# Fitting an antibody Fv to a helical face of a response regulator

The site on this response regulator from Alphaproteobacteria poses a mixed chemical problem. Its helices put glycines, alanines and isoleucines right beside aspartate and glutamate, so a binder has to cover nonpolar surface and exposed backbone while leaving the carboxylates either solvated or paired.

The target, possibly one domain of the full protein: MVFGKKKRRIVRVLIVEDEPLVAFDAEHYLTEEGFTVVATTDSVGEAIGHIIAAEKPDIVLVDLGLRDGNGADVAHAACAENIPVLIVSGRDPGEIQAIGLGCLTKPYKQRDLLAAIDICEALGEGKMPKRLPPGLRLFQSAAQ

The starting Fv: VH: QVQLQESGPGLVKPSQTLSLTCSFSGFSGSIKFLSVGWIRQPSGKGLEWLAYIDYYDETYYNPSLKSRLTISKDTSKNQVSLKITSVTAADTAVYFCARGFIGFFYYWGQGTLVTVSS VL: DIQMTQSTSSLSASVGDRVTITCRASQRIGNQLAWYQQKPGKAVKLLIYYASYLFSGVPSRFSGSGSGTDYTLTISSLQQEDFATYFCQQMYSTPLTFGQGTKLEIK

Here is the predicted structure of the unmutated complex.
């Protein structure tokens, strides 16, 4: 353990969100918690560029309902690159759009976003979470 | 980062089946969800898309060669292959594999030359 | 099938020049267009996707523009390493199709 701080494998975060206050809040909080927010964007094209680049995010936080396109395309690109995806949405995506590890329903508390990211890391290590924060639902495909 | 390497026979006789393999290095994990395409280029000519296999293993073929083409993934070997049956001199080209997504290709192999000759 | 036409097959230019390469689609493709660079003996490189998005690691002197059926690749100040063949490709529908290529040569 690094002094006073949890050592994480998920450090680099891509935030794909078209609601500015939600995006700013997430970026600010995660930066305060020691993550590197590689970008905060509302553009499908920009998000895909980060995903397919040589230096990739460790996790993608994506709202499916982006202004310039379907956030599902971003989620699928991340899955194809073996990057964990957490859907962050005002409503549950249902079975058709259950892409990635799970969905955190807006509005959420900052601590529940952090817990959701930590759960995504644990799932990547083959560890099953004992408890889920409010608003987080894991998809059946989360056995990656 | 991820590197793609094509391998093939170099020389193939007319009417035979051409088999090509795309191998991946620097990729941690399975290629199960990768999307991969094959493109060829005859000497001094342009690029021709041949086939594509997506992250759901759906296959797409150039209709001009569709009955002759088979693309497949082998996740146990982390390889993607392309077969072209009944080759002719018109199939002489450099063959590339490439990682794609939504119809564009962001990492390409170096290419492998295949010559169809008696 | 969507035909992609690069009307100029060869273009001569000097280091420092601004260069524009054009590509026309036989129908509207909704900015579903990519640009590639090819040098002999080298892997093909993606430059631009969705008509105008610069791929990571590509120098900022490269830019893409256009809409509908008419698209351009621009190199704002040509460098020695930019002499290559450039291809456009539509990503709108299968069969995926490429332009014939534009070879950029030293003047």
């Amino acid at each position: 353990m690094v002094f006073g701080k949890k050592k994480r494998r998920i450090v680099r975060v891509l935030i794909v969100e078209d609601e500015p206050l939600v995006a700013f809040d997430a970026e600010h909080y995660l930066t305060e918690e020691g993550f590197t927010v590689v970008a905060t964007t509302d553009s499908v094209g920009e998000a895909i560029g980060h995903i397919i680049a040589a230096e990739k995010p460790d996790i993608v936080l994506v709202d499916l309902g982006l202004r310039d396109g379907n956030g599902a395309d971003v989620a699928h690109a991340a899955c194809a690159e073996n990057i964990p995806v957490l859907i962050v949405s005002g409503r549950d995506p249902g079975e058709i759009q259950a892409i990635g590890l799970g969905c955190l329903t807006k509005p959420y508390k900052q601590r529940d976003l952090l817990a959701a990211i930590d759960i995504c890391e644990a799932l990547g290590e083959g560890k099953m979470p004992k408890r889920l924060p409010p608003g987080l639902r894991l998809f059946q495909s989360a056995a990656q | 980062q991820v590197q793609l390497q094509e391998s093939g026979p170099g020389l193939v006789k007319p009417s035979q089946t051409l088999s090509l393999t795309c191998s991946f290095s620097g990729f941690s994990g399975s290629i199960k969800f990768l999307s991969v395409g094959w493109i060829r280029q005859p000497s001094g000519k342009g690029l021709e898309w041949l086939a594509y296999i997506d992250y759901y293993d759906e296959t797409y073929y150039n209709p001009s060669l569709k009955s002759r083409l088979t693309i497949s993934k082998d996740t146990s070997k982390n390889q993607v292959s392309l077969k072209i049956t009944s080759v002719t001199a018109a199939d002489t080209a450099v063959y590339f594999c490439a990682r794609g997504f939504i119809g564009f290709f962001y990492y390409w192999g170096q290419g492998t030359l295949v010559t169809v000759s008696s | 099938d969507i035909q992609m036409t690069q009307s100029t097959s060869s273009l001569s230019a000097s280091v420092g020049d601004r260069v524009t390469i054009t590509c026309r689609a036989s129908q509207r493709i909704g900015n579903q267009l990519a640009w590639y660079q090819q040098k002999p003996g080298k892997a093909v490189k993606l430059l631009i996707y969705y008509a105008s998005y610069l791929f990571s690691g590509v120098p900022s002197r490269f830019s893409g523009s256009g809409s509908g059926t008419d698209y351009t690749l621009t190199i704002s100040s040509l460098q020695q390493e930019d002499f290559a063949t450039y291809f456009c490709q539509q990503m709108y529908s299968t069969p995926l199709t490429f332009g014939q290529g534009t070879k950029l040569e030293i003047k």

Every structure and binding effect here comes from computation, and none has been measured. HC and LC mark the binder's heavy and light chains, and numbering runs sequentially along each chain, without an antibody numbering scheme. Each step mutates the current lead, meaning the best design so far, and is compared with it.

## Step 1: HC Phe33→Tyr

This mutation adds a hydroxyl to a ring in CDR-H1. The starting Fv cannot be placed reliably on the target, so what the phenylalanine touches is unknown.

Introduce the tyrosine and what you get is a decline in predicted binding. The placement stays uncertain, so no contact explains the loss. The starting design remains the lead.

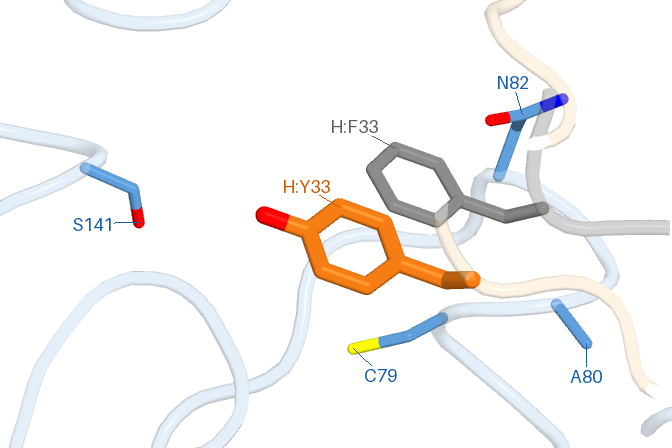
HC Phe33→Tyr near target Cys79, Ala80 and Asn82, with the old side chain in gray, the new one in orange and target residues in blue. The close-ups each come from a single predicted structure, whose polar contacts are dashed; only those that persist from model to model count as bonds in the text.

## Step 2: HC Thr59→Lys

In CDR-H2, a short polar residue with no assignable contacts becomes a long, positively charged one.

Against the current lead, lysine likely ties on computed binding. The complex is still poorly defined, with no sign that the added charge finds a partner. Threonine stays.

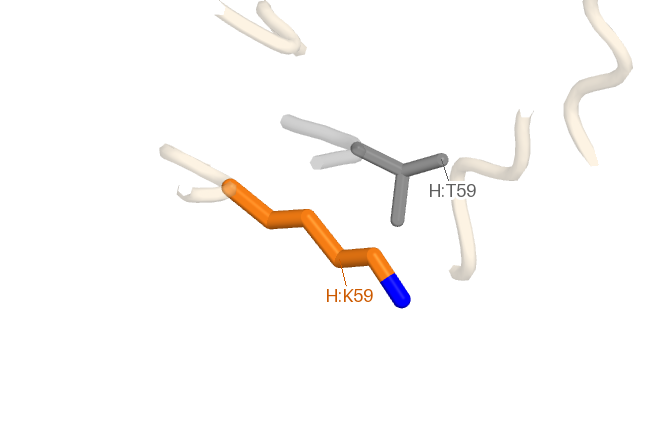
HC Thr59→Lys, with no target residue close enough to draw.

## Step 3: HC Tyr107→Phe

Here the tyrosine at the end of CDR-H3, whose partners are likewise unknown, loses its hydroxyl.

Computed against the lead, the outcome is negative for binding. The ring survives the swap, which suggests a role for the hydroxyl, but neither model is firm enough to show one. The mutation is dropped.

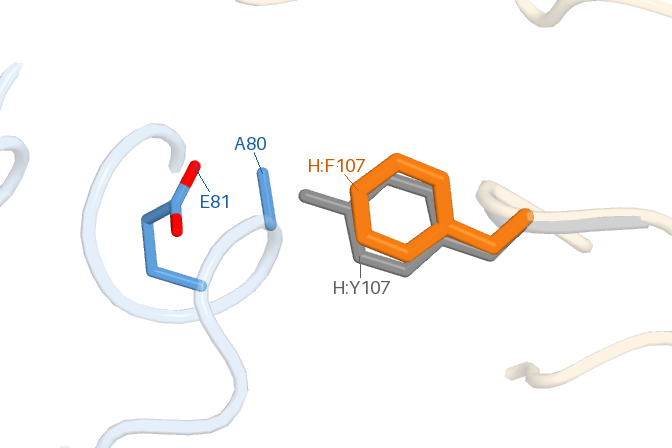
HC Tyr107→Phe near target Ala80 and Glu81, with the old binder laid onto the new pose.

## Step 4: LC Tyr49→Gln

This framework position just before CDR-L2 trades an aromatic ring for a flexible amide. The lead offers no trustworthy contacts for the ring.

Glutamine makes predicted binding weaker. Losing a broad, flat packing surface is a plausible cause, though the variant has no dependable pose to check that against. Tyrosine is retained.

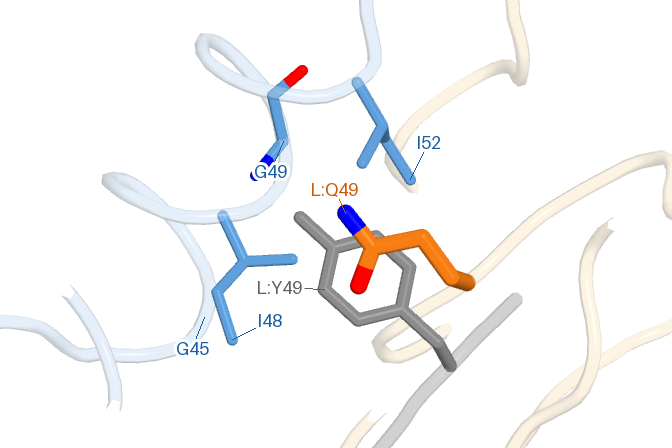
LC Tyr49→Gln with target Gly45, Ile48, Gly49 and Ile52.

## Step 5: HC Tyr106→Val

A CDR-H3 tyrosine, its contacts also unresolved, becomes a small branched hydrocarbon.

Put valine here and modelled binding declines. It has less reach and no side-chain hydrogen bonding, but the geometry remains too uncertain to say which matters. The lead is unchanged.

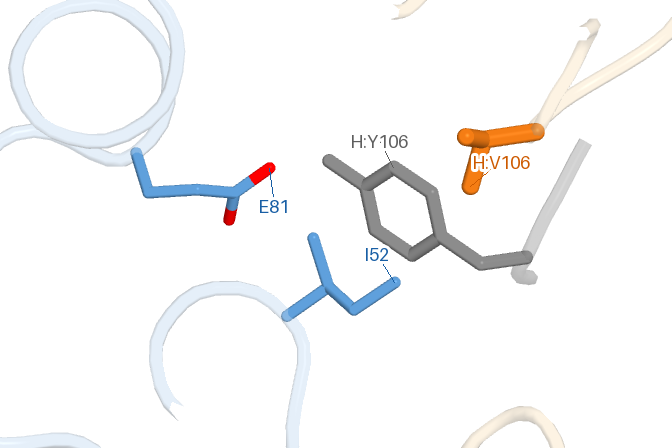
HC Tyr106→Val with target Ile52 and Glu81.

## Step 6: LC Phe55→Tyr

This mutation adds a hydroxyl to a CDR-L2 phenylalanine that has no established target partner.

Against the current lead, tyrosine likely wins on predicted binding. The complex now has a credible pose, with LC Tyr55 resting against target Ile52. My reading is that the ring supplies nonpolar packing while the hydroxyl suits nearby backbone or water. This variant becomes the lead.

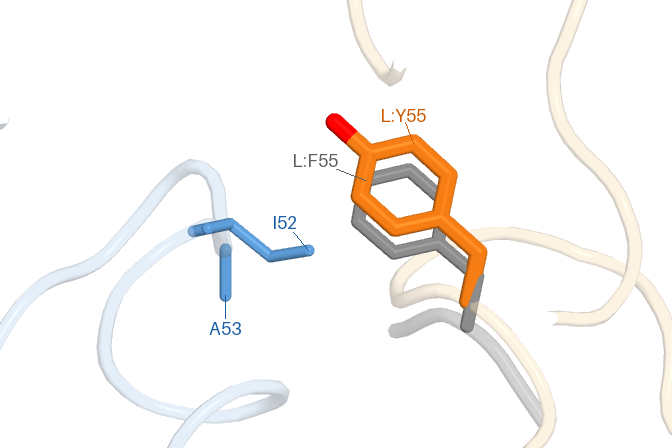
LC Phe55→Tyr with target Ile52 and Ala53.

## Step 7: HC Ile102→Tyr

HC Ile102 in CDR-H3 lies against target Asp73. Tyrosine puts a longer, aromatic side chain in its place.

The computed outcome is strongly negative for binding, and the Fv no longer settles into a reliable position. A tyrosine could in principle donate a hydrogen bond to aspartate, but the rigid ring probably does not fit the space that isoleucine fills. Isoleucine stays.

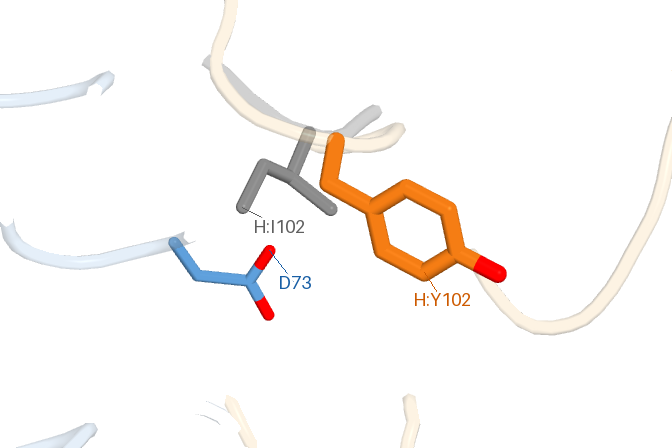
HC Ile102→Tyr with target Asp73.

## Step 8: HC Tyr106→Asn

In the current lead, HC Tyr106 contacts target Ile52 and Glu81 and hydrogen-bonds to that glutamate. Asparagine is also a donor, on a shorter side chain.

The mutation makes predicted binding far weaker, and the pose becomes uncertain. Taken with the valine result, this suggests that neither a small hydrophobe nor a small donor can replace a residue that spans both kinds of surface. Tyrosine is kept.

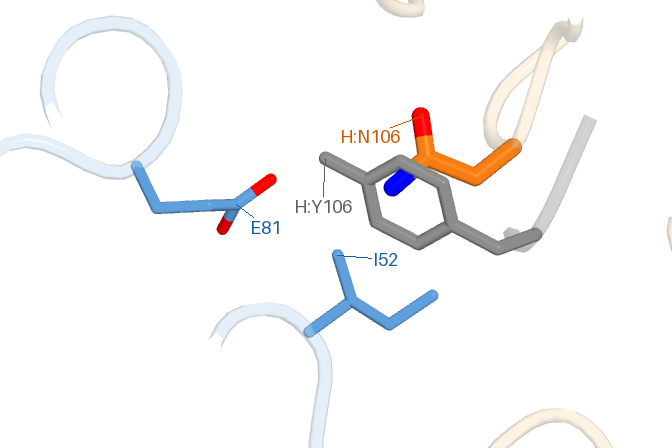
HC Tyr106→Asn with target Ile52 and Glu81.

## Step 9: LC Gly30→Ser

LC Gly30 in CDR-L1 makes no consistent contact with the target. Serine adds a small polar side chain and restricts the backbone somewhat.

Introduce it and you get essentially no shift in predicted binding. Serine does not engage the target either, which probably explains the tie. Elsewhere, HC Phe27 gains contact with target Asn82, without evident benefit. The lead keeps glycine.

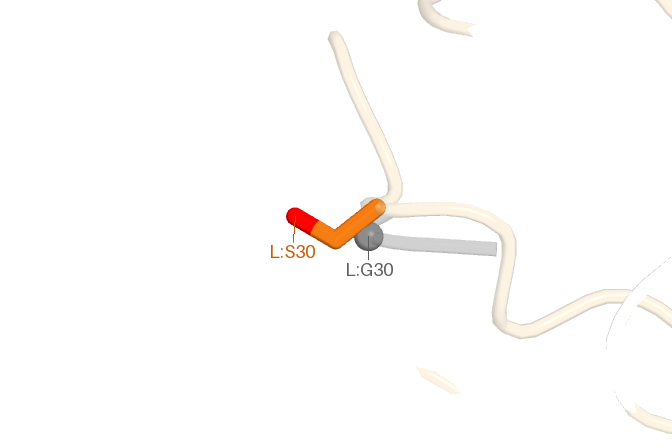
LC Gly30→Ser, with no target residue near enough to show.

## Step 10: LC Tyr53→Lys

LC Tyr53 in CDR-L2 hydrogen-bonds to target Ser43 and covers Gly45 and Glu46. Lysine replaces the ring with a flexible, positively charged chain.

Against the current lead, lysine is predicted to lose on binding by a wide margin, and no convincing pose remains. You might hope for a salt bridge to target Glu46, but a nearby acid does not guarantee one. The surface at target Gly45 may be a poor place to desolvate a charge. The mutation is discarded.

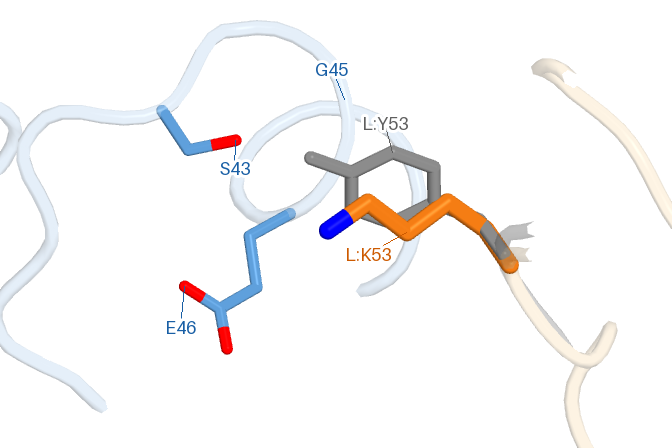
LC Tyr53→Lys with target Ser43, Gly45 and Glu46.

## Step 11: HC Phe101→Val

HC Phe101 in CDR-H3 reaches across target Ile48, Asp73, His76 and Ala77. Valine keeps the position nonpolar with much less bulk.

Computed against the lead, the outcome is positive for binding. Valine touches target Ile48 and Ala77, and neighboring HC Ile102 now reaches Ile48 too. The contacts given up are the polar ones, so the smaller residue may let the loop sit closer on the hydrophobic patch without crowding the aspartate and histidine. HC Val101 joins LC Tyr55 in the lead.

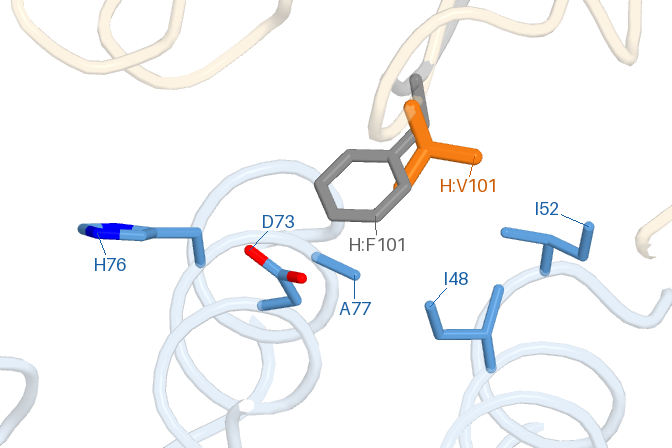
HC Phe101→Val with target Ile48, Ile52, Asp73, His76 and Ala77.

## Step 12: LC Tyr53→Asp

LC Tyr53 still bonds to target Ser43 and lies over Gly45 and Glu46. This time the replacement is short and acidic.

Aspartate makes modelled binding weaker. It only grazes target Gly45 and Glu46, and a new hydrogen bond from LC Tyr55 to the backbone of target Ile52 does not compensate. Since both charges fare badly here, lost nonpolar coverage is a likelier common cause than repulsion from the glutamate. The lead stands.

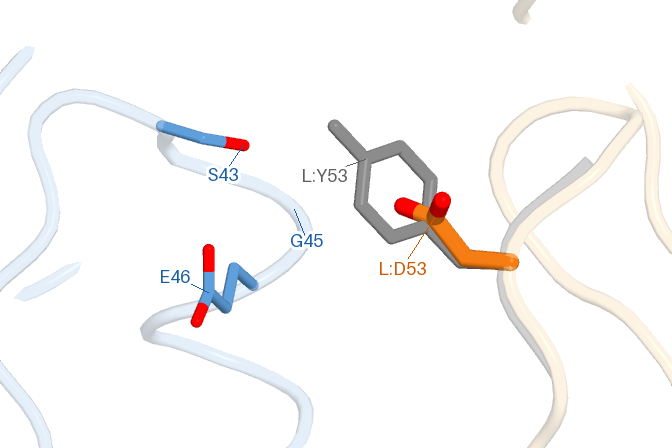
LC Tyr53→Asp with target Ser43, Gly45 and Glu46.

## Step 13: HC Tyr56→Gly

HC Tyr56 in CDR-H2 leans on target His76. Glycine removes the side chain entirely.

Make that cut and predicted binding hardly shifts. Glycine has no persistent target contact, so the ring's packing seems to be worth little, or else extra loop freedom offsets its loss. A visible contact is not always an important one. With nothing gained, tyrosine stays.

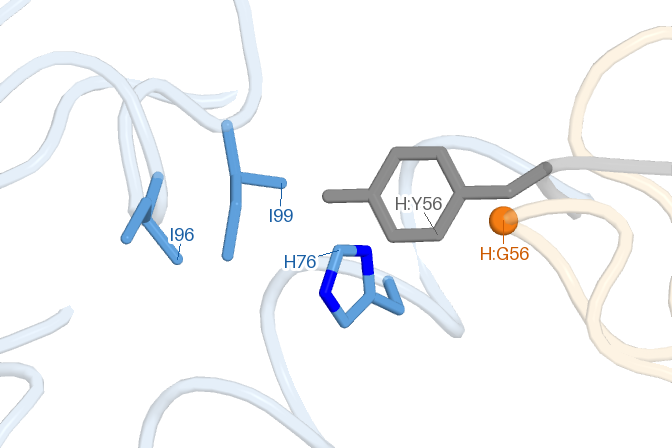
HC Tyr56→Gly with target His76, Ile96 and Ile99.

## Step 14: LC Tyr55→Asn

LC Tyr55 sits against target Ile52. Asparagine retains a polar end but drops the ring.

Against the current lead, it likely loses on computed binding. The amide only brushes the isoleucine. With phenylalanine and asparagine both ranking below tyrosine, the position appears to use the ring and the hydroxyl together. Tyrosine is retained.

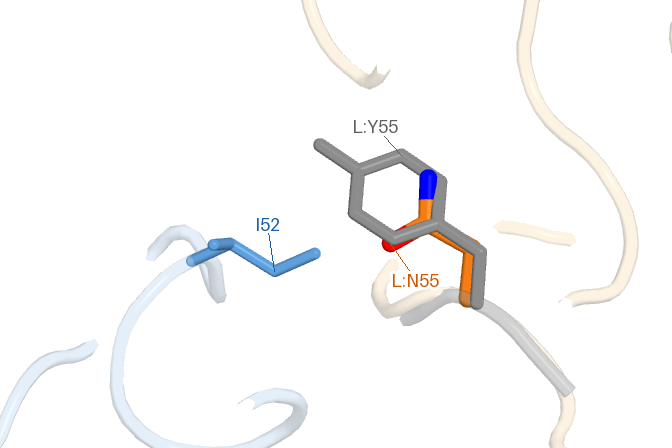
LC Tyr55→Asn with target Ile52.

## Step 15: HC Arg99→Asn

HC Arg99, at the base of CDR-H3, forms a salt bridge with target Glu81. Asparagine is neutral and much shorter.

The computed outcome is sharply negative for binding, and the Fv loses its defined placement. The likely reason is that asparagine has neither the charge nor the reach to pair with the glutamate, though arginine may also help shape the loop. Arginine stays.

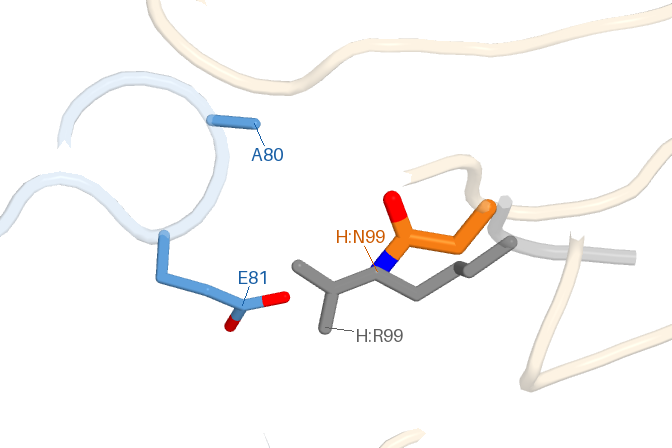
HC Arg99→Asn with target Ala80 and Glu81.

## Step 16: LC Tyr53→Leu

The tyrosine that bonds to target Ser43 and covers Gly45 and Glu46 now becomes a branched aliphatic residue.

Leucine makes predicted binding stronger. It contacts only target Gly45, and LC Tyr50 also loses its contact with target Val44, so the contacts alone do not explain the gain. Alongside lysine and aspartate, the result suggests that a compact, uncharged cover for the glycine matters more than the hydrogen bond. LC Leu53 is carried forward.

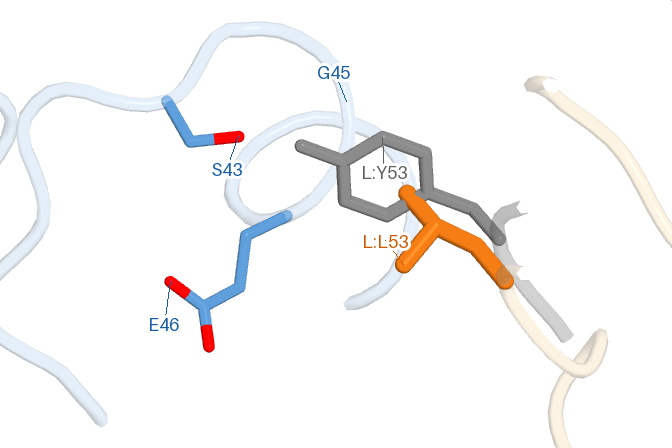
LC Tyr53→Leu with target Ser43, Gly45 and Glu46.

## Step 17: LC Gly30→Ser

This CDR-L1 mutation returns in a lead that now carries HC Val101 and LC Leu53. The glycine still has no stable target partner.

Introduce serine and you get no appreciable shift in predicted binding. It makes no lasting contact, consistent with a position outside the interface. HC Tyr55 loses its hydrogen bond to target Asp73, at no apparent cost. Glycine is kept.

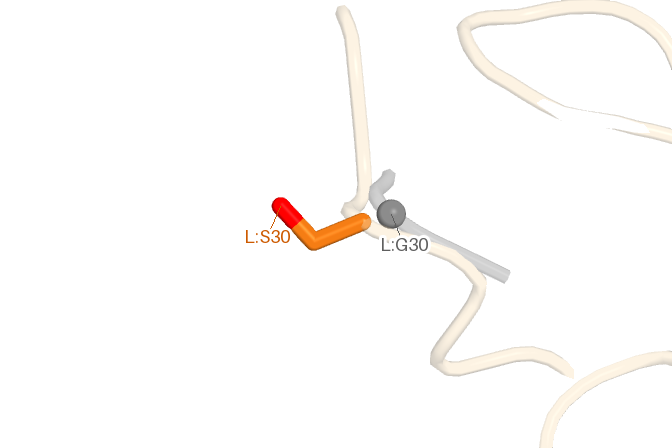
LC Gly30→Ser, with no target residue within drawing range.

## The resulting design: HC Phe101→Val / LC Tyr53→Leu / LC Phe55→Tyr

The best design of the series: VH: QVQLQESGPGLVKPSQTLSLTCSFSGFSGSIKFLSVGWIRQPSGKGLEWLAYIDYYDETYYNPSLKSRLTISKDTSKNQVSLKITSVTAADTAVYFCARGVIGFFYYWGQGTLVTVSS VL: DIQMTQSTSSLSASVGDRVTITCRASQRIGNQLAWYQQKPGKAVKLLIYYASLLYSGVPSRFSGSGSGTDYTLTISSLQQEDFATYFCQQMYSTPLTFGQGTKLEIK

It is predicted to bind far better than the start. Confidence in its modelled interface is moderate, so treat individual contacts as provisional.

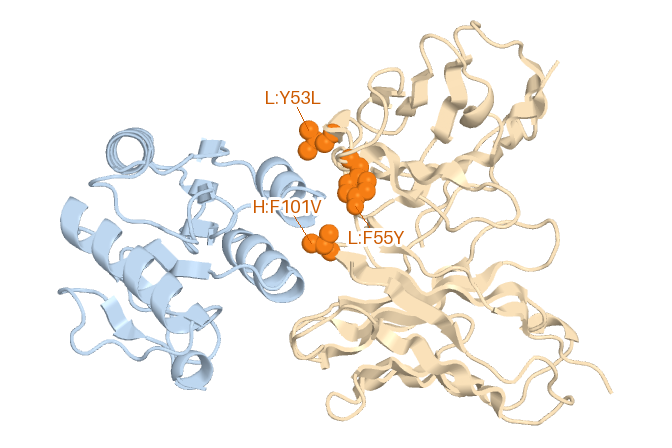
The whole final complex, with the target in pale blue, the binder in pale orange and the side chains of HC Val101, LC Leu53 and LC Tyr55 as orange spheres.

## What this target wants from a binder

Along the target helix bearing Gly45, Ile48 and Ile52, the predictions favor uncharged side chains of well-matched size. Branched aliphatics at HC 101 and 102 cover Ile48, and leucine at LC 53 covers Gly45. Tyrosine is preferred where packing and backbone hydrogen bonding go together: LC Tyr49 bonds to target Gly45 and Gly49, and LC Tyr55 to target Ile52. HC Phe104 and LC Tyr50 also contact this helix, though no mutation tests them.

At target Glu81, the predictions favor long polar partners. HC Arg99 supplies the salt bridge and bonds to the backbone of target Ala80, while HC Tyr106 bonds to the glutamate and reaches across to target Ile52.

The changes to avoid, on these computed results, are aromatic bulk at HC 101 or 102, either charge at LC 53, and shorter replacements for HC Arg99, HC Tyr106, LC Tyr49 or LC Tyr55. HC Phe33 and HC Tyr107 also look best left alone, although that evidence comes from uncertain poses. HC 56, HC 59 and LC 30 tolerate the substitutions tried, with no predicted gain in binding.